Nanobody substitutions against ribosomal protein bS6

A leucine at the end of a helix is the landmark of this site, a hydrophobic side chain just ahead of a loop of charged residues. It belongs to the target, small ribosomal subunit protein bS6 from the PVC group of bacteria. The binder was a nanobody (VHH) of 116 residues.

Target sequence: MRRYEAMVIFPGEMDTEQLNAAVEAVRKEVEAAGGTVDNVTRMGKRTFARILQSPRKLAEGYYVLYELRLDPAKVDALRGRLALRDEVYRVQIVRIEEREQAAGSVRSKDEPGEAVGAEADKR

Starting nanobody: QVQLQESGGGLVQAGGSLRLSCAASGNISSINSAGWYRQAPGKEREFVAGIRGGETYFADSVKGRFTISRDNAKNTVYLQMNSLKPEDTAVYYCAASFIGLYKEYWGQGTQVTVSS

The two are predicted to dock like this:
């Protein structure tokens, strides 16, 4: 088990009921992959900076941050499952490495499928 | 009103190949996203492969062996499975969403059996 942050963007035209259902559906997908969701932070509705790879028009999205623990071998499958859901506009999953100053912290050595290189993201 | 029909499953020797198809019918628009999932006896359903926009996604266990494509004119998604192993034995399910429908649709599944 390793710690990850998943930023998930939901379409801004969703009403509250749709958004709440979508946020919970993503939590259930993490759990179905054998993971645990430690925290969910709704960061609010934001205008997209740039959307070039989609036939959809530039839109606003609801940004939701999931803090989770998951087997590294399951990350690519989780990413795929989330990215295919109609209500998920975008998902990015990064491993949490650089905030660990406590003794005994270790990072996963063989992270499958993530684009993060040797330089870990800083927060 | 929307139906997904999988086909192409069957029995194959280890090292062999199969191509699964998932054809969509009904009152539908273009495919937004589509994916393949599988469930082996006694196991939970797991993600295999998916396609959305120009991007493809694969589970670790099938990378380099499976490919996914779609034909938008036919509203059909294909899973090419090469170098099959006994552990690939499962019921394979197609799932898809369509632009404007805001719903995920699932097929009935097709059996794939890989003998050693």
């Amino acid at each position: 088990m390793r710690r990850y942050e998943a930023m998930v963007i939901f379409p801004g035209e969703m009403d509250t009921e749709q958004l709440n259902a979508a946020v919970e559906a993503v939590r259930k997908e993490v759990e179905a992959a054998g993971g645990t969701v430690d925290n969910v932070t709704r960061m609010g509705k934001r205008t997209f900076a740039r959307i070039l790879q989609s036939p959809r028009k530039l839109a606003e999205g609801y940004y939701v941050l999931y803090e989770l623990r998951l087997d590294p071998a399951k990350v690519d499958a989780l990413r795929g499952r989330l990215a295919l859901r109609d209500e998920v506009y975008r998902v990015q999953i990064v491993r949490i490495e650089e905030r660990e100053q406590a003794a005994g912290s270790v990072r996963s050595k063989d992270e499958p499928g993530e684009a993060v290189g040797a330089e870990a993201d800083k927060r | 009103q929307v139906q997904l029909q999988e086909s192409g499953g069957g029995l194959v020797q280890a090292g062999g190949s199969l191509r699964l198809s998932c054809a969509a019918s009904g009152n539908i628009s273009s495919i937004n996203s589509a994916g393949w999932y599988r469930q082996a006896p006694g196991k939970e359903r797991e993600f295999v492969a998916g396609i959305r926009g120009g991007e493809t996604y694969f589970a670790d266990s099938v990378k380099g062996r499976f490919t996914i494509s779609r034909d938008n004119a036919k509203n059909t998604v294909y899973l090419q499975m090469n170098s099959l192993k006994p552990e690939d034995t499962a019921v394979y399910y197609c799932a898809a969403s369509f632009i404007g429908l805001y719903k995920e649709y699932w097929g009935q599944g097709t059996q794939v059996t890989v003998s050693s």

All structures and outcomes here were computed, and none was confirmed by experiment. Positions are numbered sequentially along each chain, without an antibody numbering scheme.

In the starting model, that leucine, the target's Leu84, lay against the nanobody's Ser33, Phe47, Arg52 and Tyr57. In the following loop, the target's Asp86 was hydrogen-bonded to the nanobody's Asn32 and to the backbone of its Tyr102. Further back along the helix, the target's Asp76 formed a salt bridge with framework Lys63. Each round made its substitutions on the best design so far, called the reference, and was compared with it.

1. Changing Gly35 to Phe in CDR1 was predicted to diminish binding sharply. The glycine had only grazed the target's Leu84, and with phenylalanine the complex could no longer be modelled reliably. An aromatic ring can be a good partner for leucine, but it needs room, and this position probably had too little. The starting design remained the reference.

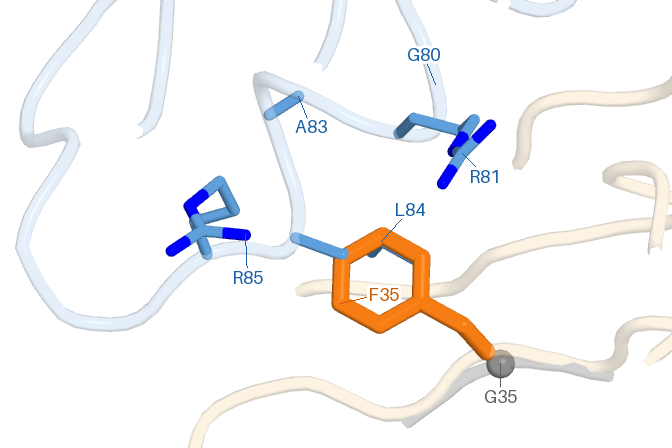
Gly35 to Phe, overlaid on the earlier pose near the target's Ala83, Leu84 and Arg85, with the old side chain gray, the new one orange and target residues blue. Throughout, dashed lines are the polar contacts of just the one model drawn; the description keeps to bonds found in a majority of the models.

2. Arg52 to Phe, in CDR2, gave a much poorer predicted binder and was dropped. The arginine had rested against the target's Leu84 and hydrogen-bonded to the backbone of Ala83, Arg85 and Val88. The end of a helix often leaves carbonyl oxygens free, and arginine can reach several at once. Phenylalanine has no side-chain donor, which may be why no dependable binding mode emerged.

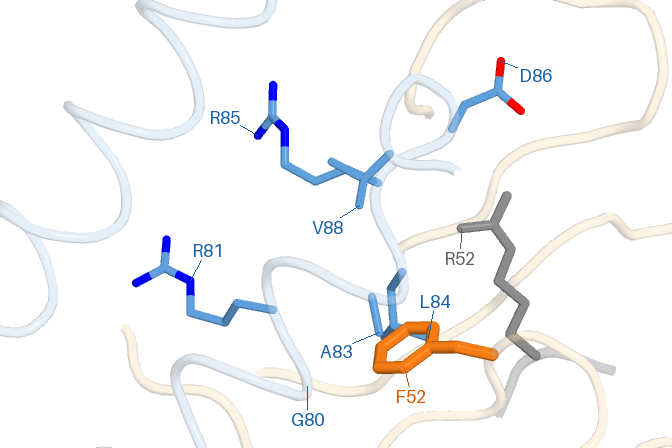
Arg52 to Phe, overlaid on the earlier pose, with the target's Ala83, Leu84, Arg85 and Val88.

3. With Ser33 to Arg in CDR1 and Arg52 to Tyr in CDR2, predicted binding was greatly reduced. The serine had sat against the target's Leu84 and hydrogen-bonded to its backbone, so both substitutions removed a partner of the target's main chain. The variant had no trustworthy pose and was set aside. An arginine on the neighboring loop did not rescue the pair, though the blame could not be divided between them.

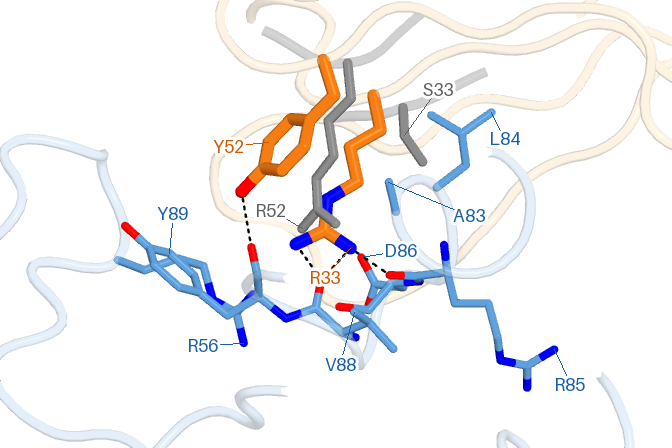
Ser33 to Arg and Arg52 to Tyr, with the target's Ala83, Leu84, Arg85, Asp86 and Val88.

4. Arg52 to His, alone in CDR2, was computed to be highly unfavorable. Where arginine had bonded to the target's backbone at Ala83, Arg85 and Val88, histidine gave no credible complex. It can donate a hydrogen bond, but it is shorter and usually neutral. Polarity alone therefore seemed insufficient here, and the reference kept its arginine.

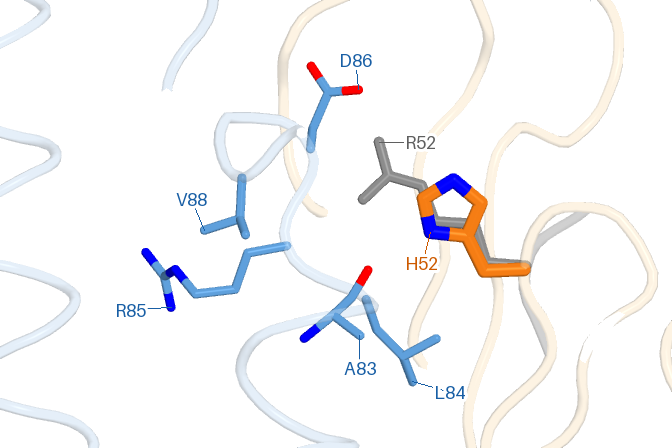
Arg52 to His, overlaid on the earlier pose, beside the target's Ala83 to Asp86 and Val88.

5. Pairing Gly35 to Val in CDR1 with Ile51 to Lys in CDR2 was predicted to diminish binding severely. Both original residues had been at the margin of the target's Leu84, and the variant could not be placed with any certainty. Valine might have crowded position 35, as suspected for phenylalanine. Equally, this CDR2 isoleucine usually faces the nanobody's core, where a charge would be costly. Neither substitution was kept.

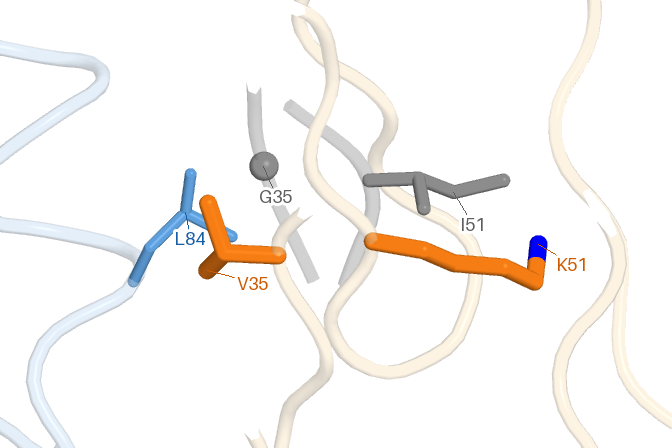
Gly35 to Val and Ile51 to Lys, shown with the target's Leu84.

6. Ala34 to His in CDR1, together with Tyr57 to Lys in CDR2, produced a far poorer predicted binder. The alanine had just brushed the target's Leu84, while the tyrosine had covered Gly80, Ala83 and Leu84. Glycine and alanine leave a flat patch on a helix, which suits a ring better than a flexible, charged chain. Loss of that cover or crowding by histidine could explain why the pose became uncertain, and the pair was discarded.

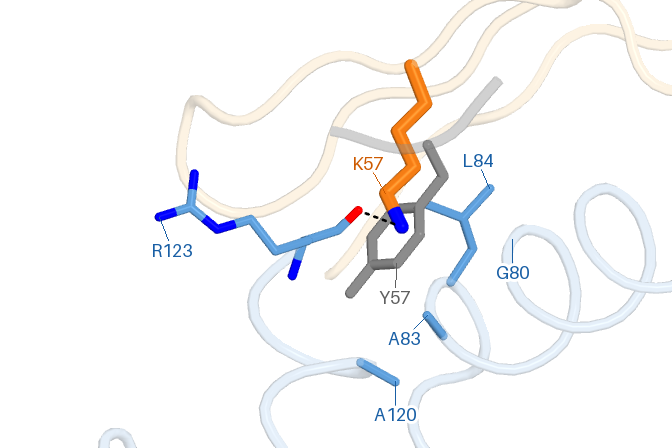
Tyr57 to Lys, with target residues including Gly80, Ala83 and Leu84.

7. Predicted binding was heavily reduced by Ala59 to Ser in CDR2 plus Ser97 to Ile in CDR3. The alanine had lightly touched the target's Ala77, and the serine had done the same at Leu84 and Asp86. No reliable complex remained to inspect. A branched hydrophobic group beside an aspartate was a plausible cause, but the substitutions were not tested separately. The starting design stayed in place.

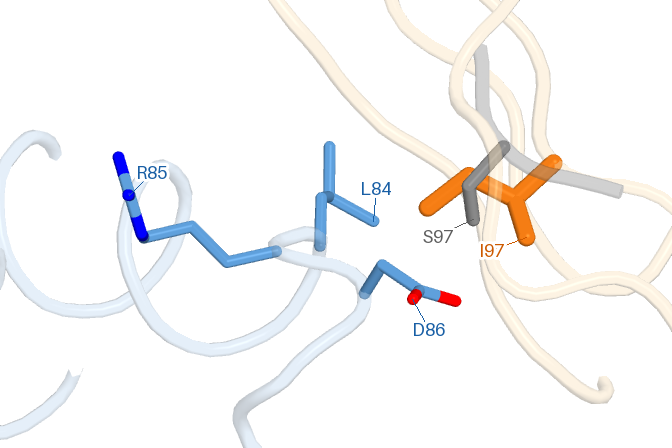
Ser97 to Ile next to the target's Leu84, Arg85 and Asp86.

8. Asn32 to Glu in CDR1 and Ile99 to Leu in CDR3 together improved predicted binding. The asparagine's hydrogen bond to the target's Asp86 disappeared, and the glutamate found no consistent partner. Position 99 had no lasting contact with the target as either isoleucine or leucine. The contacts thus did not explain the gain, although that hydrogen bond was evidently dispensable in the model. This variant became the reference.

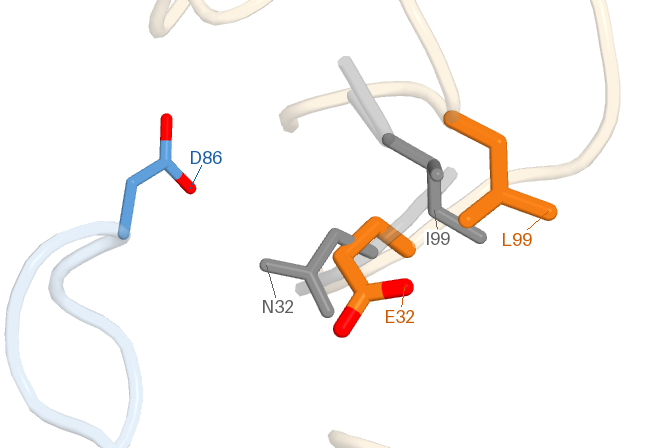
Asn32 to Glu and Ile99 to Leu, shown with the target's Asp86.

9. The combination of Ala34 to Ser in CDR1 and Glu104 to Met in CDR3 was predicted to boost binding. Serine skimmed the target's Leu84 just as alanine had. At position 104, the glutamate's salt bridge with the target's Arg81 gave way to methionine lying against Leu84 and Arg85. The pose shifted, and the nanobody made new contacts from Glu32 to Asp86, framework Tyr37 to Leu84, and Arg52 to Ala83. A flexible hydrophobic chain suits both a leucine and the aliphatic stem of an arginine, so better enclosure of Leu84 may have outweighed the lost ion pair. Since neither substitution was isolated, the credit belonged to the pair, and both were carried forward.

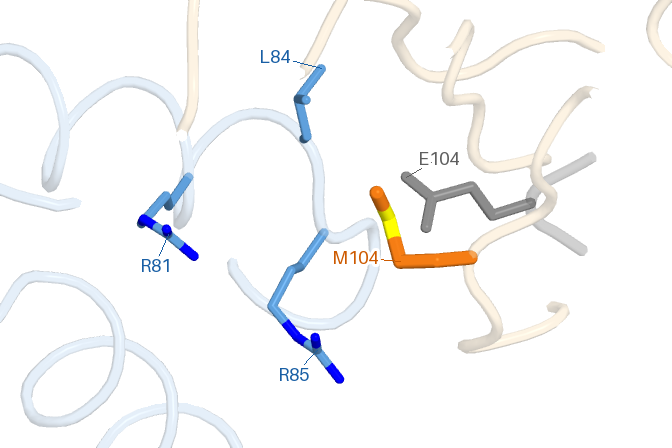
Glu104 to Met, with the target's Arg81, Leu84 and Arg85.

10. Glu32 to Asn in CDR1, combined with Tyr102 to Arg in CDR3, was computed to be strongly unfavorable. In the reference, the tyrosine had nestled among the target's Met14, Arg56, Asp86 and Glu87, hydrogen-bonding to Arg56 and, through its own backbone, to Asp86. Arginine retained only a faint touch on Asp86, and position 32 also loosened its contact with that residue. Elsewhere, the nanobody's Tyr37, Arg52 and Asp60 lost their packing against Leu84, Ala83 and Ala73, respectively. Arginine might seem a natural match for the acidic residues here, but it formed no salt bridge with them. The round 9 design remained the reference.

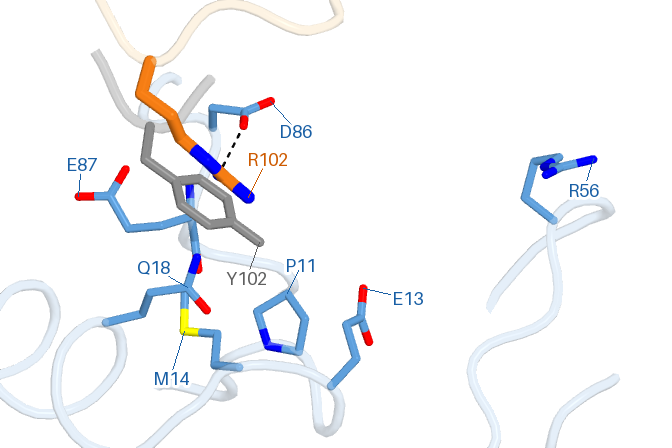
Tyr102 to Arg, with target residues including Met14, Arg56, Asp86 and Glu87.

11. Leu101 to Ala in CDR3 left predicted binding essentially unchanged. Both residues hydrogen-bonded to the target's Asp86 through their backbone, which would explain why the side chain could be trimmed. The nanobody's Tyr102 stopped packing against the target's Arg56, and its Arg52 came close to that same positive residue, without a clear net effect. Leucine was retained.

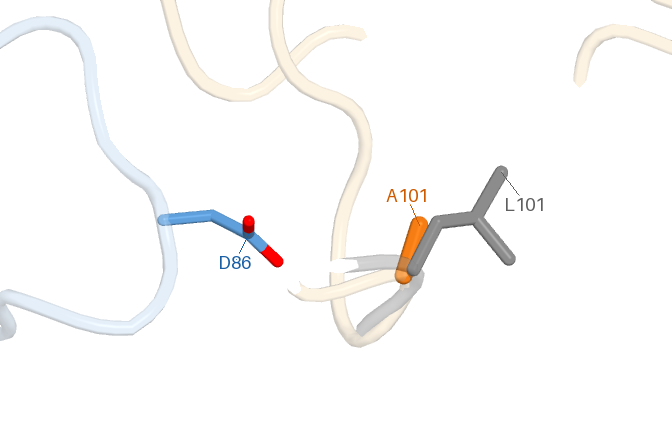
Leu101 to Ala beside the target's Asp86.

12. Phe58 to Tyr, in CDR2, gave neither a better nor a poorer predicted binder. Either ring made only glancing contact with the target's Asp76 and Ala77, and the added hydroxyl gained no bond to the target. The nanobody's Tyr102 lost its hydrogen bond and packing with the target's Arg56, suggesting that this particular pairing mattered little. The reference did not change.

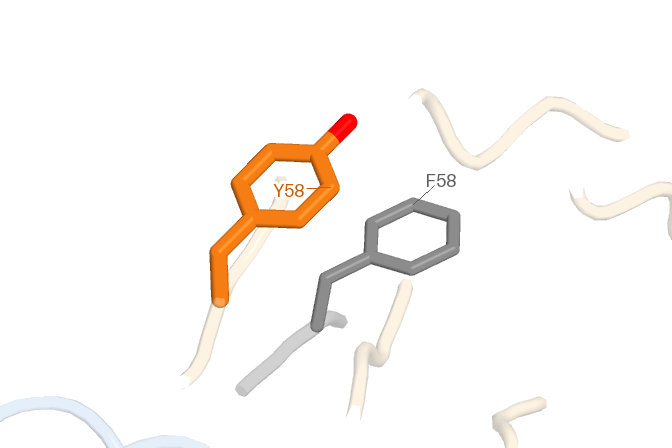
Phe58 to Tyr, with no target residue near enough to be drawn.

13. Making Arg52 to Ser in CDR2 along with Leu101 to Met in CDR3 reduced predicted binding drastically. The arginine had still been bonded to the target's backbone at Ala83, Arg85 and Val88, and the leucine's backbone to Asp86. The variant lacked a convincing pose and was dropped. Position 52 was the likelier culprit, since serine is too short to span those groups, every earlier replacement of the arginine had fared badly, and position 101 had tolerated alanine.

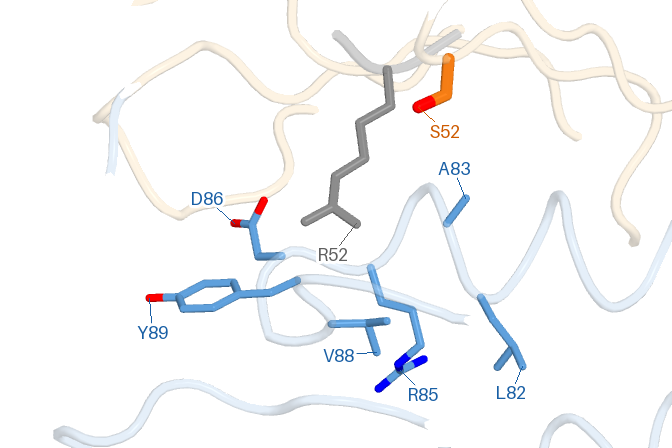
Arg52 to Ser, with target residues including Ala83, Arg85 and Val88.

14. Leu99 to Ile, restoring the original CDR3 residue, was computed to be neutral. Position 99 by now leaned on the target's Arg56, and either isomer made that contact. The branching of the side chain apparently made little difference in this background, which left the gain in round 8 unexplained. Leucine stayed.

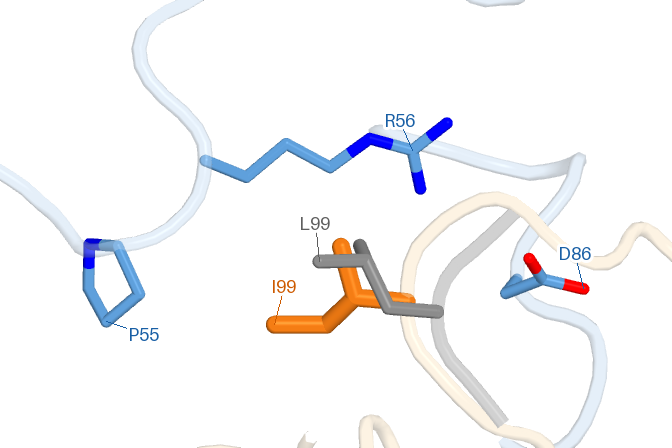
Leu99 to Ile near the target's Pro55, Arg56 and Asp86.

15. On its own, Tyr102 to Thr in CDR3 was predicted to diminish binding greatly. The tyrosine's contacts with the target's Met14, Arg56, Asp86 and Glu87 gave way to a complex too uncertain to interpret. Threonine keeps a hydroxyl but has neither the reach nor the flat surface of the ring. Taken with round 10, this suggested that aromatic shape mattered more than polarity or length alone. The substitution was rejected.

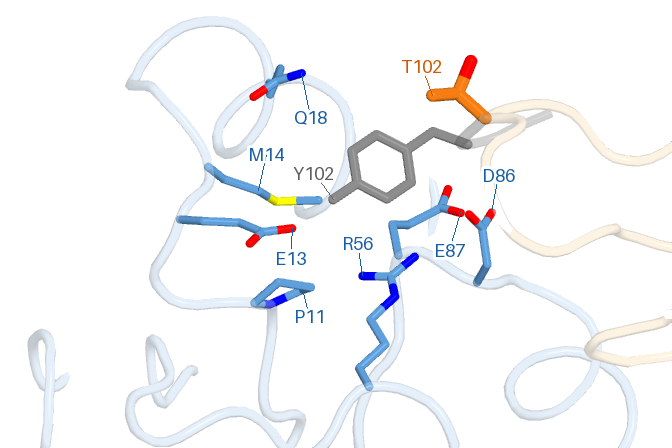
Tyr102 to Thr, overlaid on the earlier pose, with target residues including Met14, Arg56, Asp86 and Glu87.

16. A much poorer predicted binder resulted from Ser33 to Met in CDR1. Serine had fitted against the target's Leu84 while bonding to its backbone, whereas methionine yielded no dependable pose. Although methionine can pack well with leucine, it cannot replace a hydroxyl donor and probably needed more space than was available. The arginine tried here in round 3 was also much larger than serine. The reference kept Ser33.

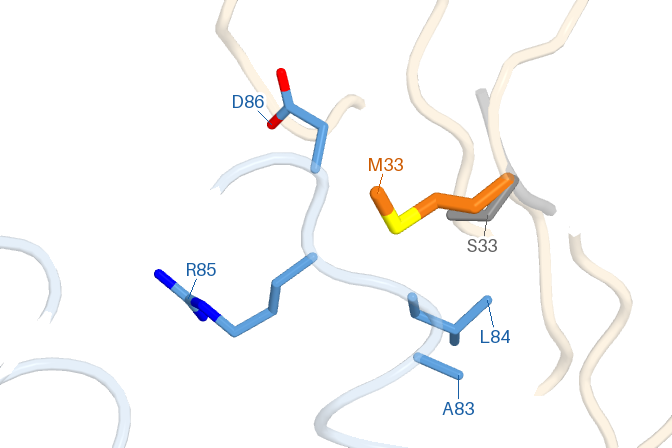
Ser33 to Met, overlaid on the earlier pose, with the target's Ala83, Leu84, Arg85 and Asp86.

17. Glu32 to Asn, this time alone in CDR1, improved predicted binding. Both side chains lay against the target's Asp86, so a neutral amide probably relieved repulsion between like charges. The nanobody's Leu99 gained contact with the target's Pro55, while its Arg52 lost the bond to the Arg85 backbone and its Tyr102 stopped packing against Arg56. The result pointed to Tyr102 to Arg as the source of the loss in round 10, and warned against crediting glutamate for round 8. This variant became the reference.

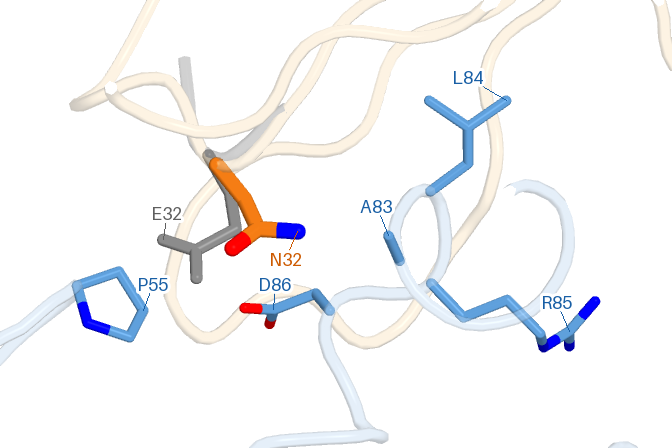
Glu32 to Asn, with the target's Pro55, Ala83, Leu84, Arg85 and Asp86.

18. Ser33 to Val in CDR1 and Ser97 to Tyr in CDR3 were computed to be very unfavorable together. In the reference, Ser33 had hydrogen-bonded to the target's backbone at Ala83 and Leu84, while Ser97 had bonded to the Leu84 backbone and rested against Asp86. The variant could not be positioned reliably. Valine has no hydroxyl and tyrosine holds its own much farther out, so either could have disrupted this close approach. Both serines were retained.

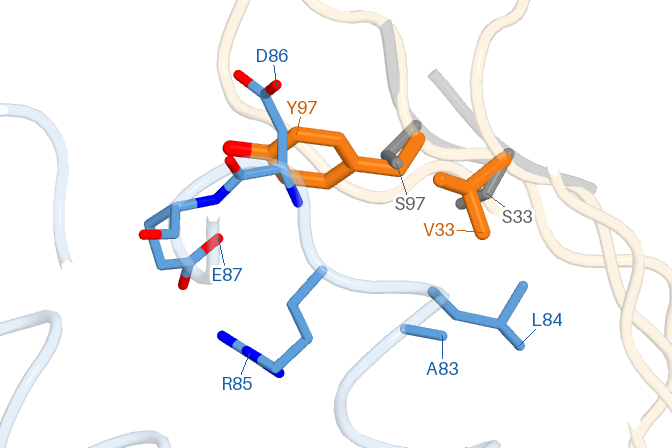
Ser33 to Val and Ser97 to Tyr, overlaid on the earlier pose, along the target's Ala83 to Glu87.

19. Ser97 to Val with Gly100 to Lys, both in CDR3, cut predicted binding by a large margin. Valine still touched the target's Asp86 but lacked the serine's bond to the Leu84 backbone. Lysine lost the glycine's backbone bond to Asp86 and found no steady partner, despite its complementary charge. The nanobody's Asn32 also lost contact with Asp86, Ser33 its bond to Leu84, and Tyr37 its contact with Arg81. A new backbone bond from its Phe58 to the target's Asp76 did not compensate. The loop may have needed the hydroxyl, the flexibility of glycine, or both, and the pair was not kept.

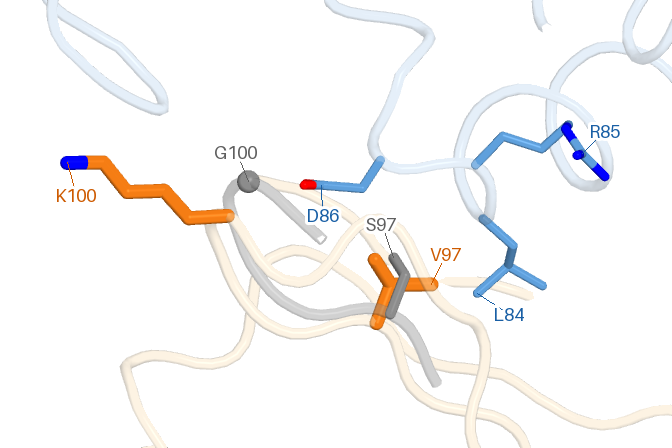
Ser97 to Val and Gly100 to Lys, with the target's Leu84, Arg85 and Asp86.

The best design overall was the one from round 17, a far better predicted binder than the start, with a confidently modelled interface. Because position 32 had returned to asparagine, its net substitutions were Ala34 to Ser, Ile99 to Leu and Glu104 to Met.

Final nanobody: QVQLQESGGGLVQAGGSLRLSCAASGNISSINSSGWYRQAPGKEREFVAGIRGGETYFADSVKGRFTISRDNAKNTVYLQMNSLKPEDTAVYYCAASFLGLYKMYWGQGTQVTVSS

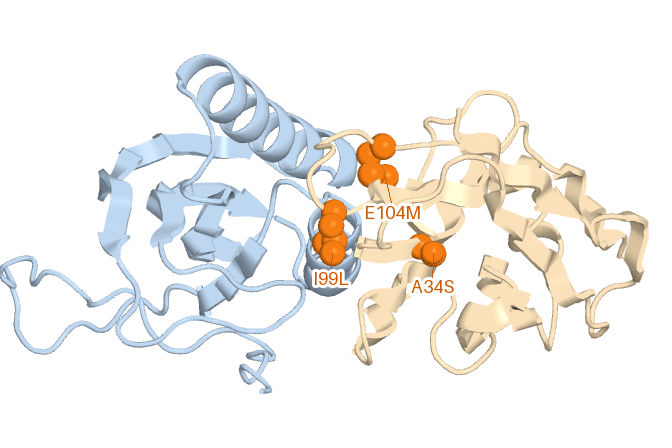
The whole final complex, with the target pale blue, the nanobody pale orange and the side chains that differ from the start as orange spheres.

For this target, the predictions favored a hydrophobic surround for Leu84 and its helix. The nanobody's Tyr37, Phe47 and Met104 supplied it, with Tyr57 lying over the target's Arg79, Gly80 and Ala83. Methionine at 104 was favored in company with serine at 34. Farther along the helix, framework Lys63 kept its salt bridge with the target's Asp76, though its importance was never tested.

At the end of the helix, the predictions favored donors matched to the target's backbone: a long arginine at nanobody position 52 and small serines at 33 and 97, the last only ever changed in pairs. The target's Asp86 was best met by the backbone of the nanobody's Gly100, Leu101 and Tyr102, with a neutral asparagine at 32. Position 102 favored tyrosine, whose final contacts extended to the target's Pro11, Glu13, Met14, Gln18, Arg56 and Glu87.

Nanobody positions 58, 99 and 101 tolerated the modest changes tried. The predictions argued against bulk at 33 or 35, against replacing Arg52 or Tyr102, and against adding positive charge simply because the target's Asp86 was nearby.